# Designing a minibinder against a ricin-type beta-trefoil lectin domain

How can a small helical protein cover exposed tryptophans without stranding the charges and backbone groups beside them? Indole rings offer broad surfaces for packing, but polar groups that lose their water need new partners. This site, on a ricin-type beta-trefoil lectin domain protein from Streptomyces, presents both demands, mostly on loops.

Target sequence: MDGMSGRSRTAGRVRLGALATAAACLIVGLAPQAATAADDGAWVNLRNPYTQACLGINTAIAGTMPVTQVTCKVTNFNSWNLSDEGWLRNGYQSGSCLDTNGTNLYLSTCNTTDPGQLWERLPGTKVGIVPKAFPGKTLVGWADGTVSVAAPGSVDQAGKYQWQWNWW

Starting binder, 85 residues: ESPLEKFWKEFRRKPVGPFDVFLKQLEKLKAFAKEHGFELPEEILSVIAKAAAASAAGDTTDDVLTELMKQFKQGMEELFEKYDQ

A model of the two together, with the target as the first chain:
Amino acid sequence: MDGMSGRSRTAGRVRLGALATAAACLIVGLAPQAATAADDGAWVNLRNPYTQACLGINTAIAGTMPVTQVTCKVTNFNSWNLSDEGWLRNGYQSGSCLDTNGTNLYLSTCNTTDPGQLWERLPGTKVGIVPKAFPGKTLVGWADGTVSVAAPGSVDQAGKYQWQWNWW
Amino acid sequence: ESPLEKFWKEFRRKPVGPFDVFLKQLEKLKAFAKEHGFELPEEILSVIAKAAAASAAGDTTDDVLTELMKQFKQGMEELFEKYDQ
């Protein structure tokens, strides 16, 4: 048993799970995946590397269907497109955009005058999906499957906000 | 930029679901291949047949689409390897 304590993370041989994760990335293919998501207006999934779940509409919660983390199936409910204007559009309903009040996330009709609907993707080790109306915050996927915006410095694991943009 | 690269960019500019959108996108791929003289890999031909069969049977769940998409990705890699150099 190499996972008994914090030092077992270092005493064990390389984690096999990490190697499997790297191999899974290679399976997605080279040309179709390499530069698609943010560069050319592609529709993507947004995978959380900490939870391995996808940003999506949770259809298991009837009536409210909130935005949460969901199983990464190929659906329009967890399909997203970042427009040049900064709208993060959802594939479920025509004209639905990710919106925030500075804490909570929800979908609303895409609106050119709603600053809570404007997002940007930031590059580098602080890569995040940042709400333009709330500088200093980023989209976070939590261990319990919820999502919200929060300051990256207050988040204990960077993977919770380092969303992966993948064409399925 | 090759015609295949241009096609693939436009293909990805549509949401992947629901299932009938995927079927329409597969028909566009067939037409593109015919227009440019591409032979579709067996993986892609299999996906097209399976998608049509699933649609006819009313078996168009997200799980079916997810499995078809895995196979489709493999076929697209083969198509790019053959015709994009």

Every structure and outcome here comes from computer prediction, not from an assay.

At the start, the binder's W8, F11, R12, V16, M69, F72 and K73 surround the target's W167. Helix 1 also reaches the target's D40 and W43, while helix 4 lies against the target's K73, V74 and T75. Each mutant is made from, and compared with, the best design so far, called the template. All swaps are in the binder.

## D63→N/F80→V

The D63→N/F80→V mutant ranks worse, and the model cannot place it reliably. In the template, D63 forms a salt bridge with the target's K73, and F80 rests on the target's P32. Asparagine removes the charge and valine shortens the reach, so either could be responsible.

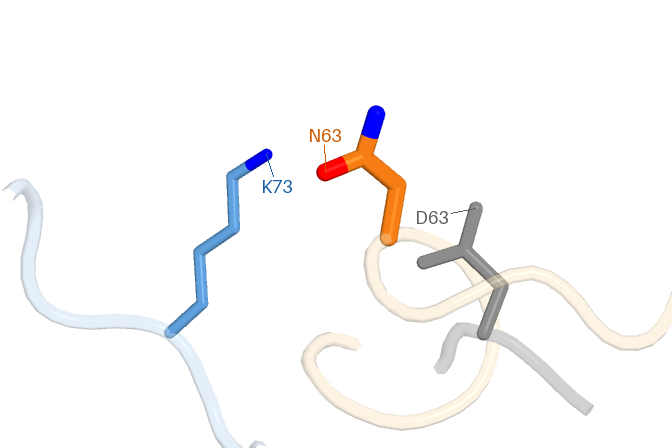
D63→N near the target's K73, with the old side chain gray, the new one orange and target residues blue. In every panel, a dashed line is a polar contact in that particular model; only those that persist from model to model count as bonds in the text.

## R13→S/F80→Y

With R13→S/F80→Y, the ranking is essentially unchanged, and the template stays. Serine keeps the backbone hydrogen bond to the target's W43 but loses arginine's bond to the backbone of D40. Tyrosine gives up the packing on the target's P32. Neither lost contact seems essential in this setting.

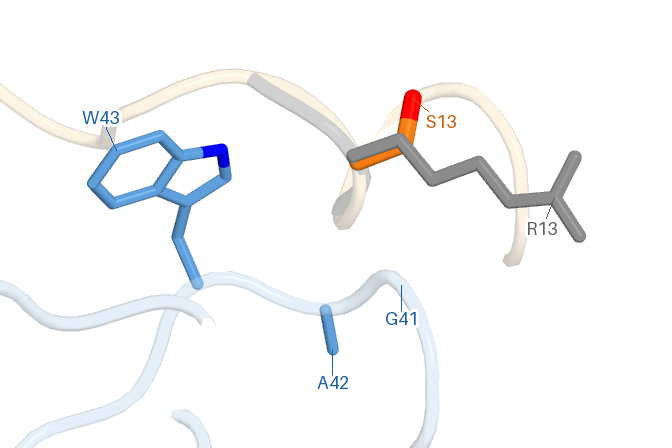
R13→S with the target's G41, A42 and W43, the old binder laid onto the new pose.

## M76→Y

M76→Y underperforms in silico. Neither side chain touches the target consistently, yet the binder shifts: R12 gains packing on the target's A42, while W8 and F80 leave its P32. The bulkier ring may act indirectly, by changing how the helices sit.

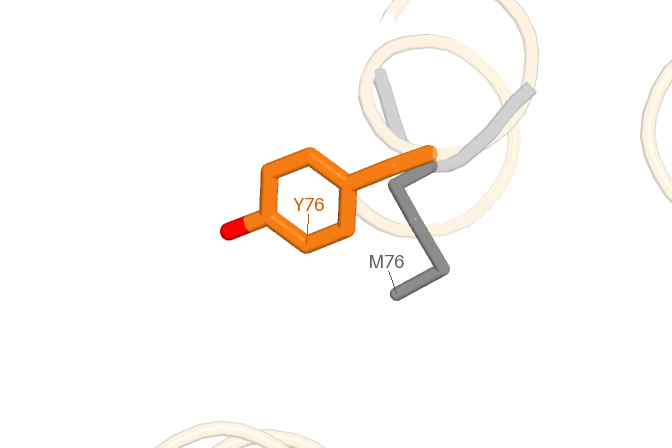
M76→Y, the old binder laid onto the new pose, with no target residue near enough to draw.

## P15→M/L65→Y

P15→M/L65→Y ranks worse and yields no dependable pose. The template's P15 lies against the target's W43, and L65 against its V74. Methionine may loosen the loop, or tyrosine may crowd the valine, but the pair cannot separate these ideas.

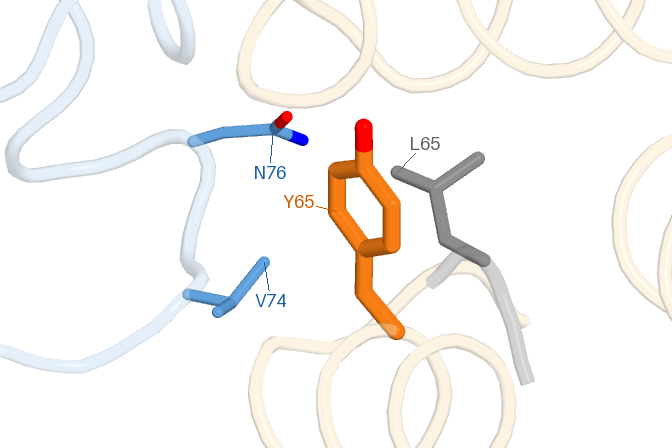
L65→Y beside the target's V74 and N76.

## F11→Y

F11→Y leaves the ranking about level, so phenylalanine stays. The pose moves, but tyrosine still packs on the target's W167. The shared aromatic ring apparently does the work, with no evident benefit from the hydroxyl.

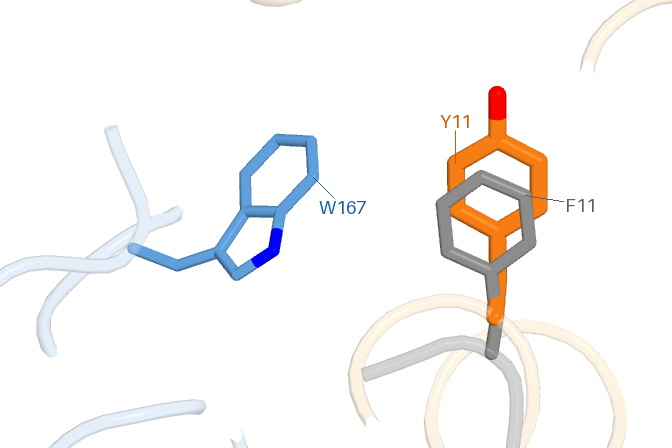
F11→Y against the target's W167.

## E5→A/P15→F

E5→A/P15→F outperforms the template in silico and replaces it. Position 5 has no lasting target contact before or after. At position 15, proline touches the target's W43, whereas phenylalanine reaches V74, W167 and W168.

The neighbors rearrange too. The binder's V16 leaves the target's V74 and W168 for W43 and gains a backbone hydrogen bond to S79, while the binder's R13 settles against the target's G41. A large ring plausibly suits this hydrophobic cluster, though the gain belongs to both swaps together.

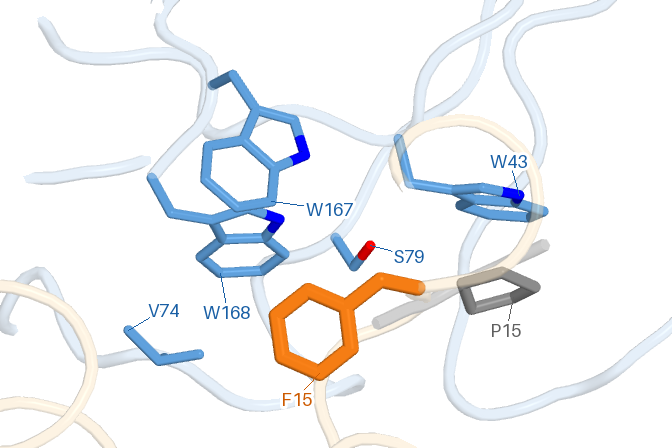
P15→F among the target's W43, V74, S79, W167 and W168.

## L65→F/F72→I

The L65→F/F72→I mutant ranks far worse. Position 65 still packs on the target's V74, but I72 only grazes W167, where phenylalanine had packed. As the binder shifts, M69 gains the target's W168, F15 loses V74 and W167, and V16 loses its bond to S79. Extra bulk at 65, a missing ring at 72, or both may unsettle the cluster.

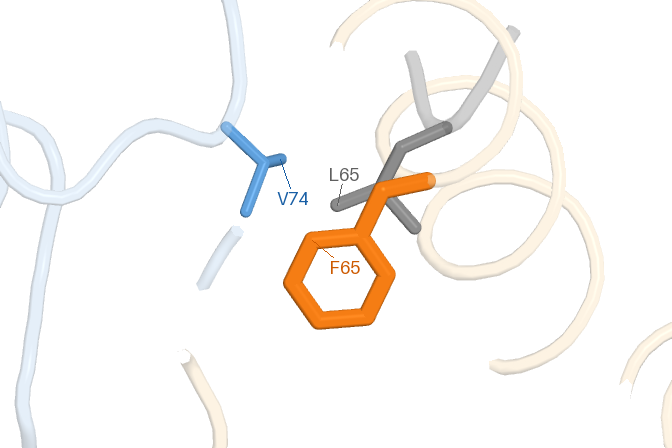
L65→F next to the target's V74.

## K9→I

On its own, K9→I underperforms in silico. Lysine lies against the target's D40, while isoleucine finds no regular partner. A long, positively charged side chain probably suits this acidic edge better than a branched hydrocarbon, even without a salt bridge.

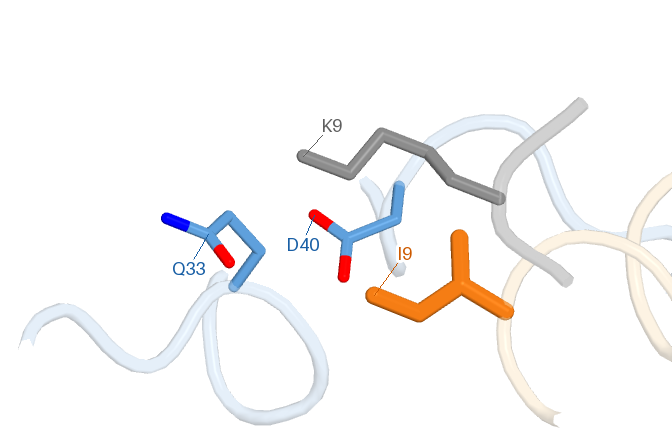
K9→I with the target's Q33 and D40.

## L65→M

L65→M ranks about the same, and leucine is retained. Both side chains pack on the target's V74, suggesting that a flexible hydrophobic residue of similar size can serve here.

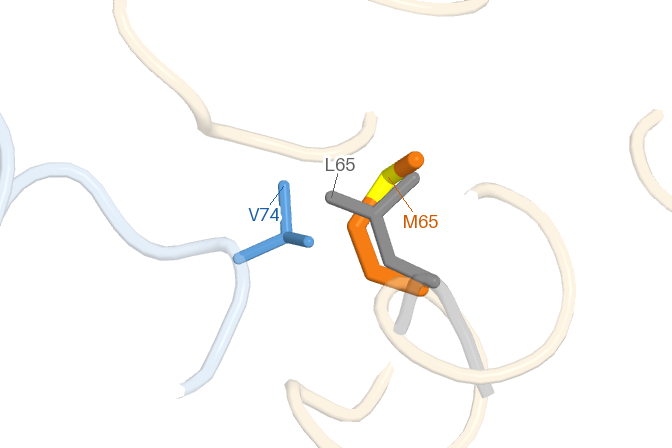
L65→M alongside the target's V74.

## F11→Q/K73→R

F11→Q/K73→R underperforms badly in silico, with no trustworthy placement on the target. In the template, F11 packs on the target's W167, while the binder's K73 lies along W167 and W168 and hydrogen bonds to the latter's backbone. Glutamine removes an aromatic face, and arginine keeps the charge but changes its shape. Both alter the tryptophans' surroundings, so neither can be singled out.

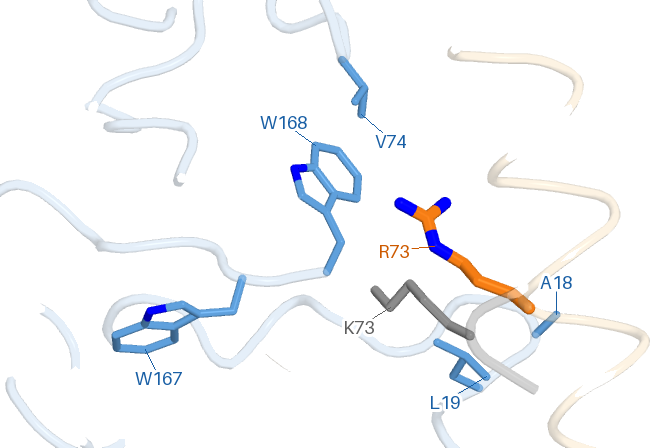
The binder's K73→R with the target's A18, L19, V74, W167 and W168.

## L65→W/F72→I

L65→W/F72→I also ranks far worse, this time without a reliable pose. It replaces the leucine on the target's V74 and the phenylalanine on W167. Both mutants containing F72→I fall sharply, which casts suspicion on that swap, but both also enlarge position 65.

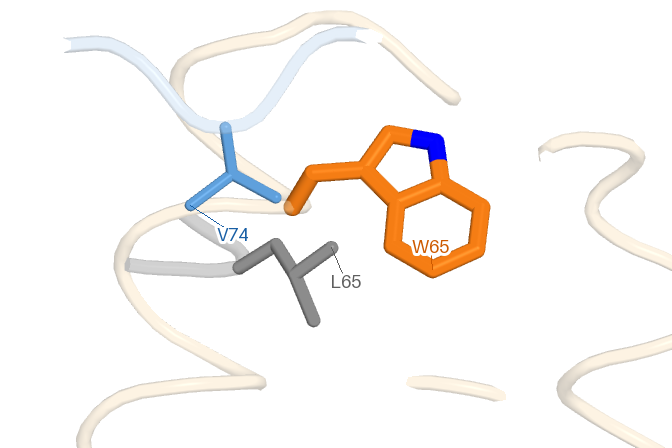
L65→W near the target's V74.

## V16→I

The V16→I mutant ranks better and becomes the template. Isoleucine preserves valine's packing on the target's W43 and the backbone bond to S79, and additionally reaches G91. Glycine has no side chain, so the extra carbon probably fills space left open beside it.

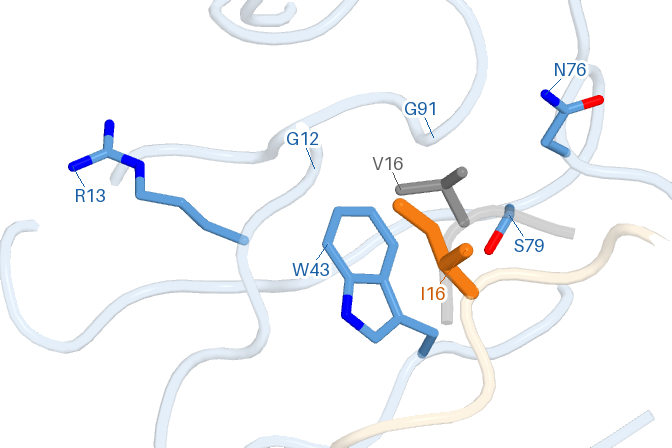
V16→I with target residues including W43, N76, S79 and G91.

## R13→V

R13→V ranks far below the template. Arginine hydrogen bonds to the backbone of the target's D40 and packs on G41, whereas valine makes only a backbone bond to W43. The pose shifts, bringing the binder's D62 against the target's T75. Valine cannot donate a side-chain hydrogen bond, but serine was tolerated earlier, so its hydrophobic, branched shape may also matter.

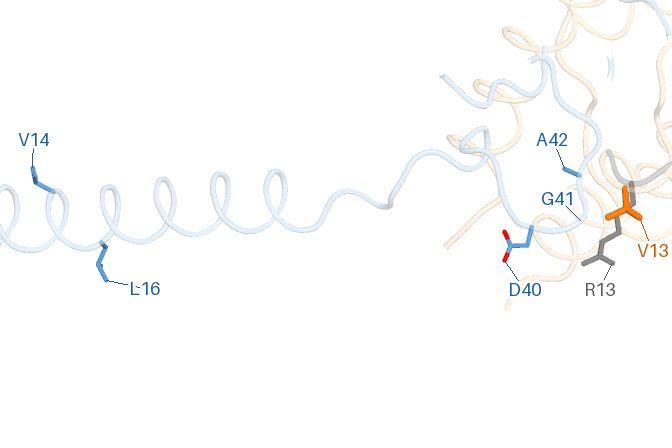
R13→V with target residues including D40, G41 and A42.

## R12→Q

R12→Q outperforms the template in silico and is carried forward. Arginine's salt bridge with the target's D40 disappears, and glutamine instead hydrogen bonds to the backbone of A37 and D39. Packing on the target's A42 and W167 survives, as does the backbone-to-backbone bond with W43.

In the shifted pose, W8 meets the target's A35, K9 lies against D39, and R13 trades its bond to D40 for a salt bridge with D39. The binder's K73 loses its packing on the target's W168. A shorter, neutral amide seems to fit this stretch of backbone while leaving the neighboring arginine to pair with an acid.

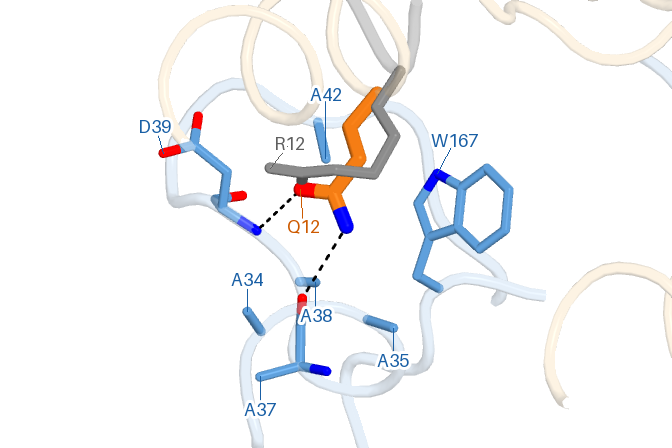
R12→Q with target residues including A37, D39, A42 and W167.

## R13→L/M76→S

R13→L/M76→S ranks far worse, and its pose is uncertain. Leucine cannot reproduce arginine's salt bridge with the target's D39, while serine replaces a methionine that just brushes A35. A hydrophobic residue at 13 is a plausible cause, although serine could also weaken helix 4.

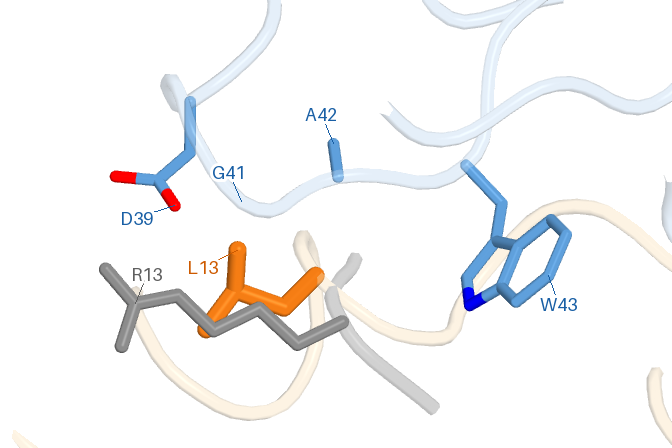
R13→L with the target's D39, G41, A42 and W43, the mutant laid onto the template's pose.

## R13→V with Q12 in place

On the Q12 template, R13→V again underperforms by a wide margin in silico. The backbone bond to the target's W43 remains, but the D39 salt bridge and G41 packing go, and the binder's E77 loses a hydrogen bond to the target's T36. New contacts from the binder's F15, D62 and K73 to the target's W167, T75 and W168, respectively, evidently do not compensate.

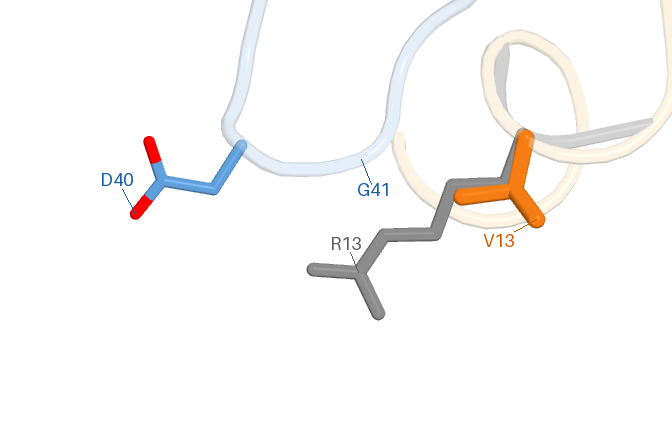
R13→V with the target's D40 and G41, the old binder laid onto the new pose.

## R13→N/I16→T

The R13→N/I16→T mutant ranks worse. Asparagine hydrogen bonds to the backbone of the target's G41 and keeps the backbone bond to W43, but the D39 salt bridge is gone. Threonine retains the target's W43 and S79 without reaching G91, and the binder's K73 regains packing on the target's W168. Lost charge, lost hydrophobic reach or both could explain the decline.

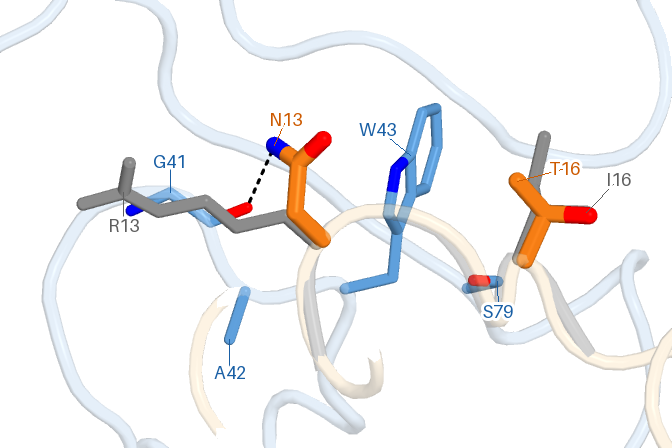
R13→N/I16→T with the target's G41, A42, W43 and S79, the old binder laid onto the new pose.

## What this target wants from a binder

The best design carries E5→A/R12→Q/P15→F/V16→I. It ranks far better than the start, and its interface is predicted with confidence.

Final sequence: ESPLAKFWKEFQRKFIGPFDVFLKQLEKLKAFAKEHGFELPEEILSVIAKAAAASAAGDTTDDVLTELMKQFKQGMEELFEKYDQ

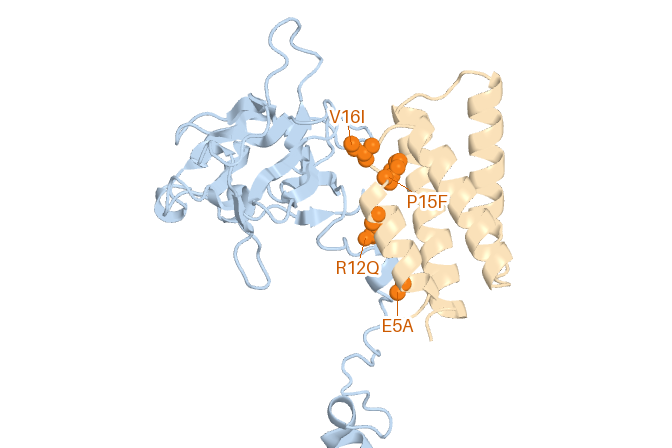
The final complex, with the target pale blue, the binder pale orange and side chains that differ from the start as orange spheres.

The predictions favor a hydrophobic, largely aromatic cover for the target's V74, W167 and W168. The binder's W8, F11, F15, M69 and F72 supply it, helped by lysine at 73. Tyrosine is tolerated at 11, and leucine or methionine at 65. At 16, isoleucine is preferred, spanning the target's W43 and G91.

Along the target's A37 to W43, the predictions favor polar side chains: lysine at binder position 9, glutamine at 12 to meet the backbone, and arginine at 13 to pair with the target's D39. Helix 4 adds polar links from D63, T66 and E77 to the target's K73, V74 backbone and T36, although none is tested alone.

The clearest swaps to avoid are valine at 13, isoleucine at 9 and tyrosine at 76. Large rings at 65 and loss of the ring at 11 or 72 are also suspect, though that evidence comes only from paired swaps.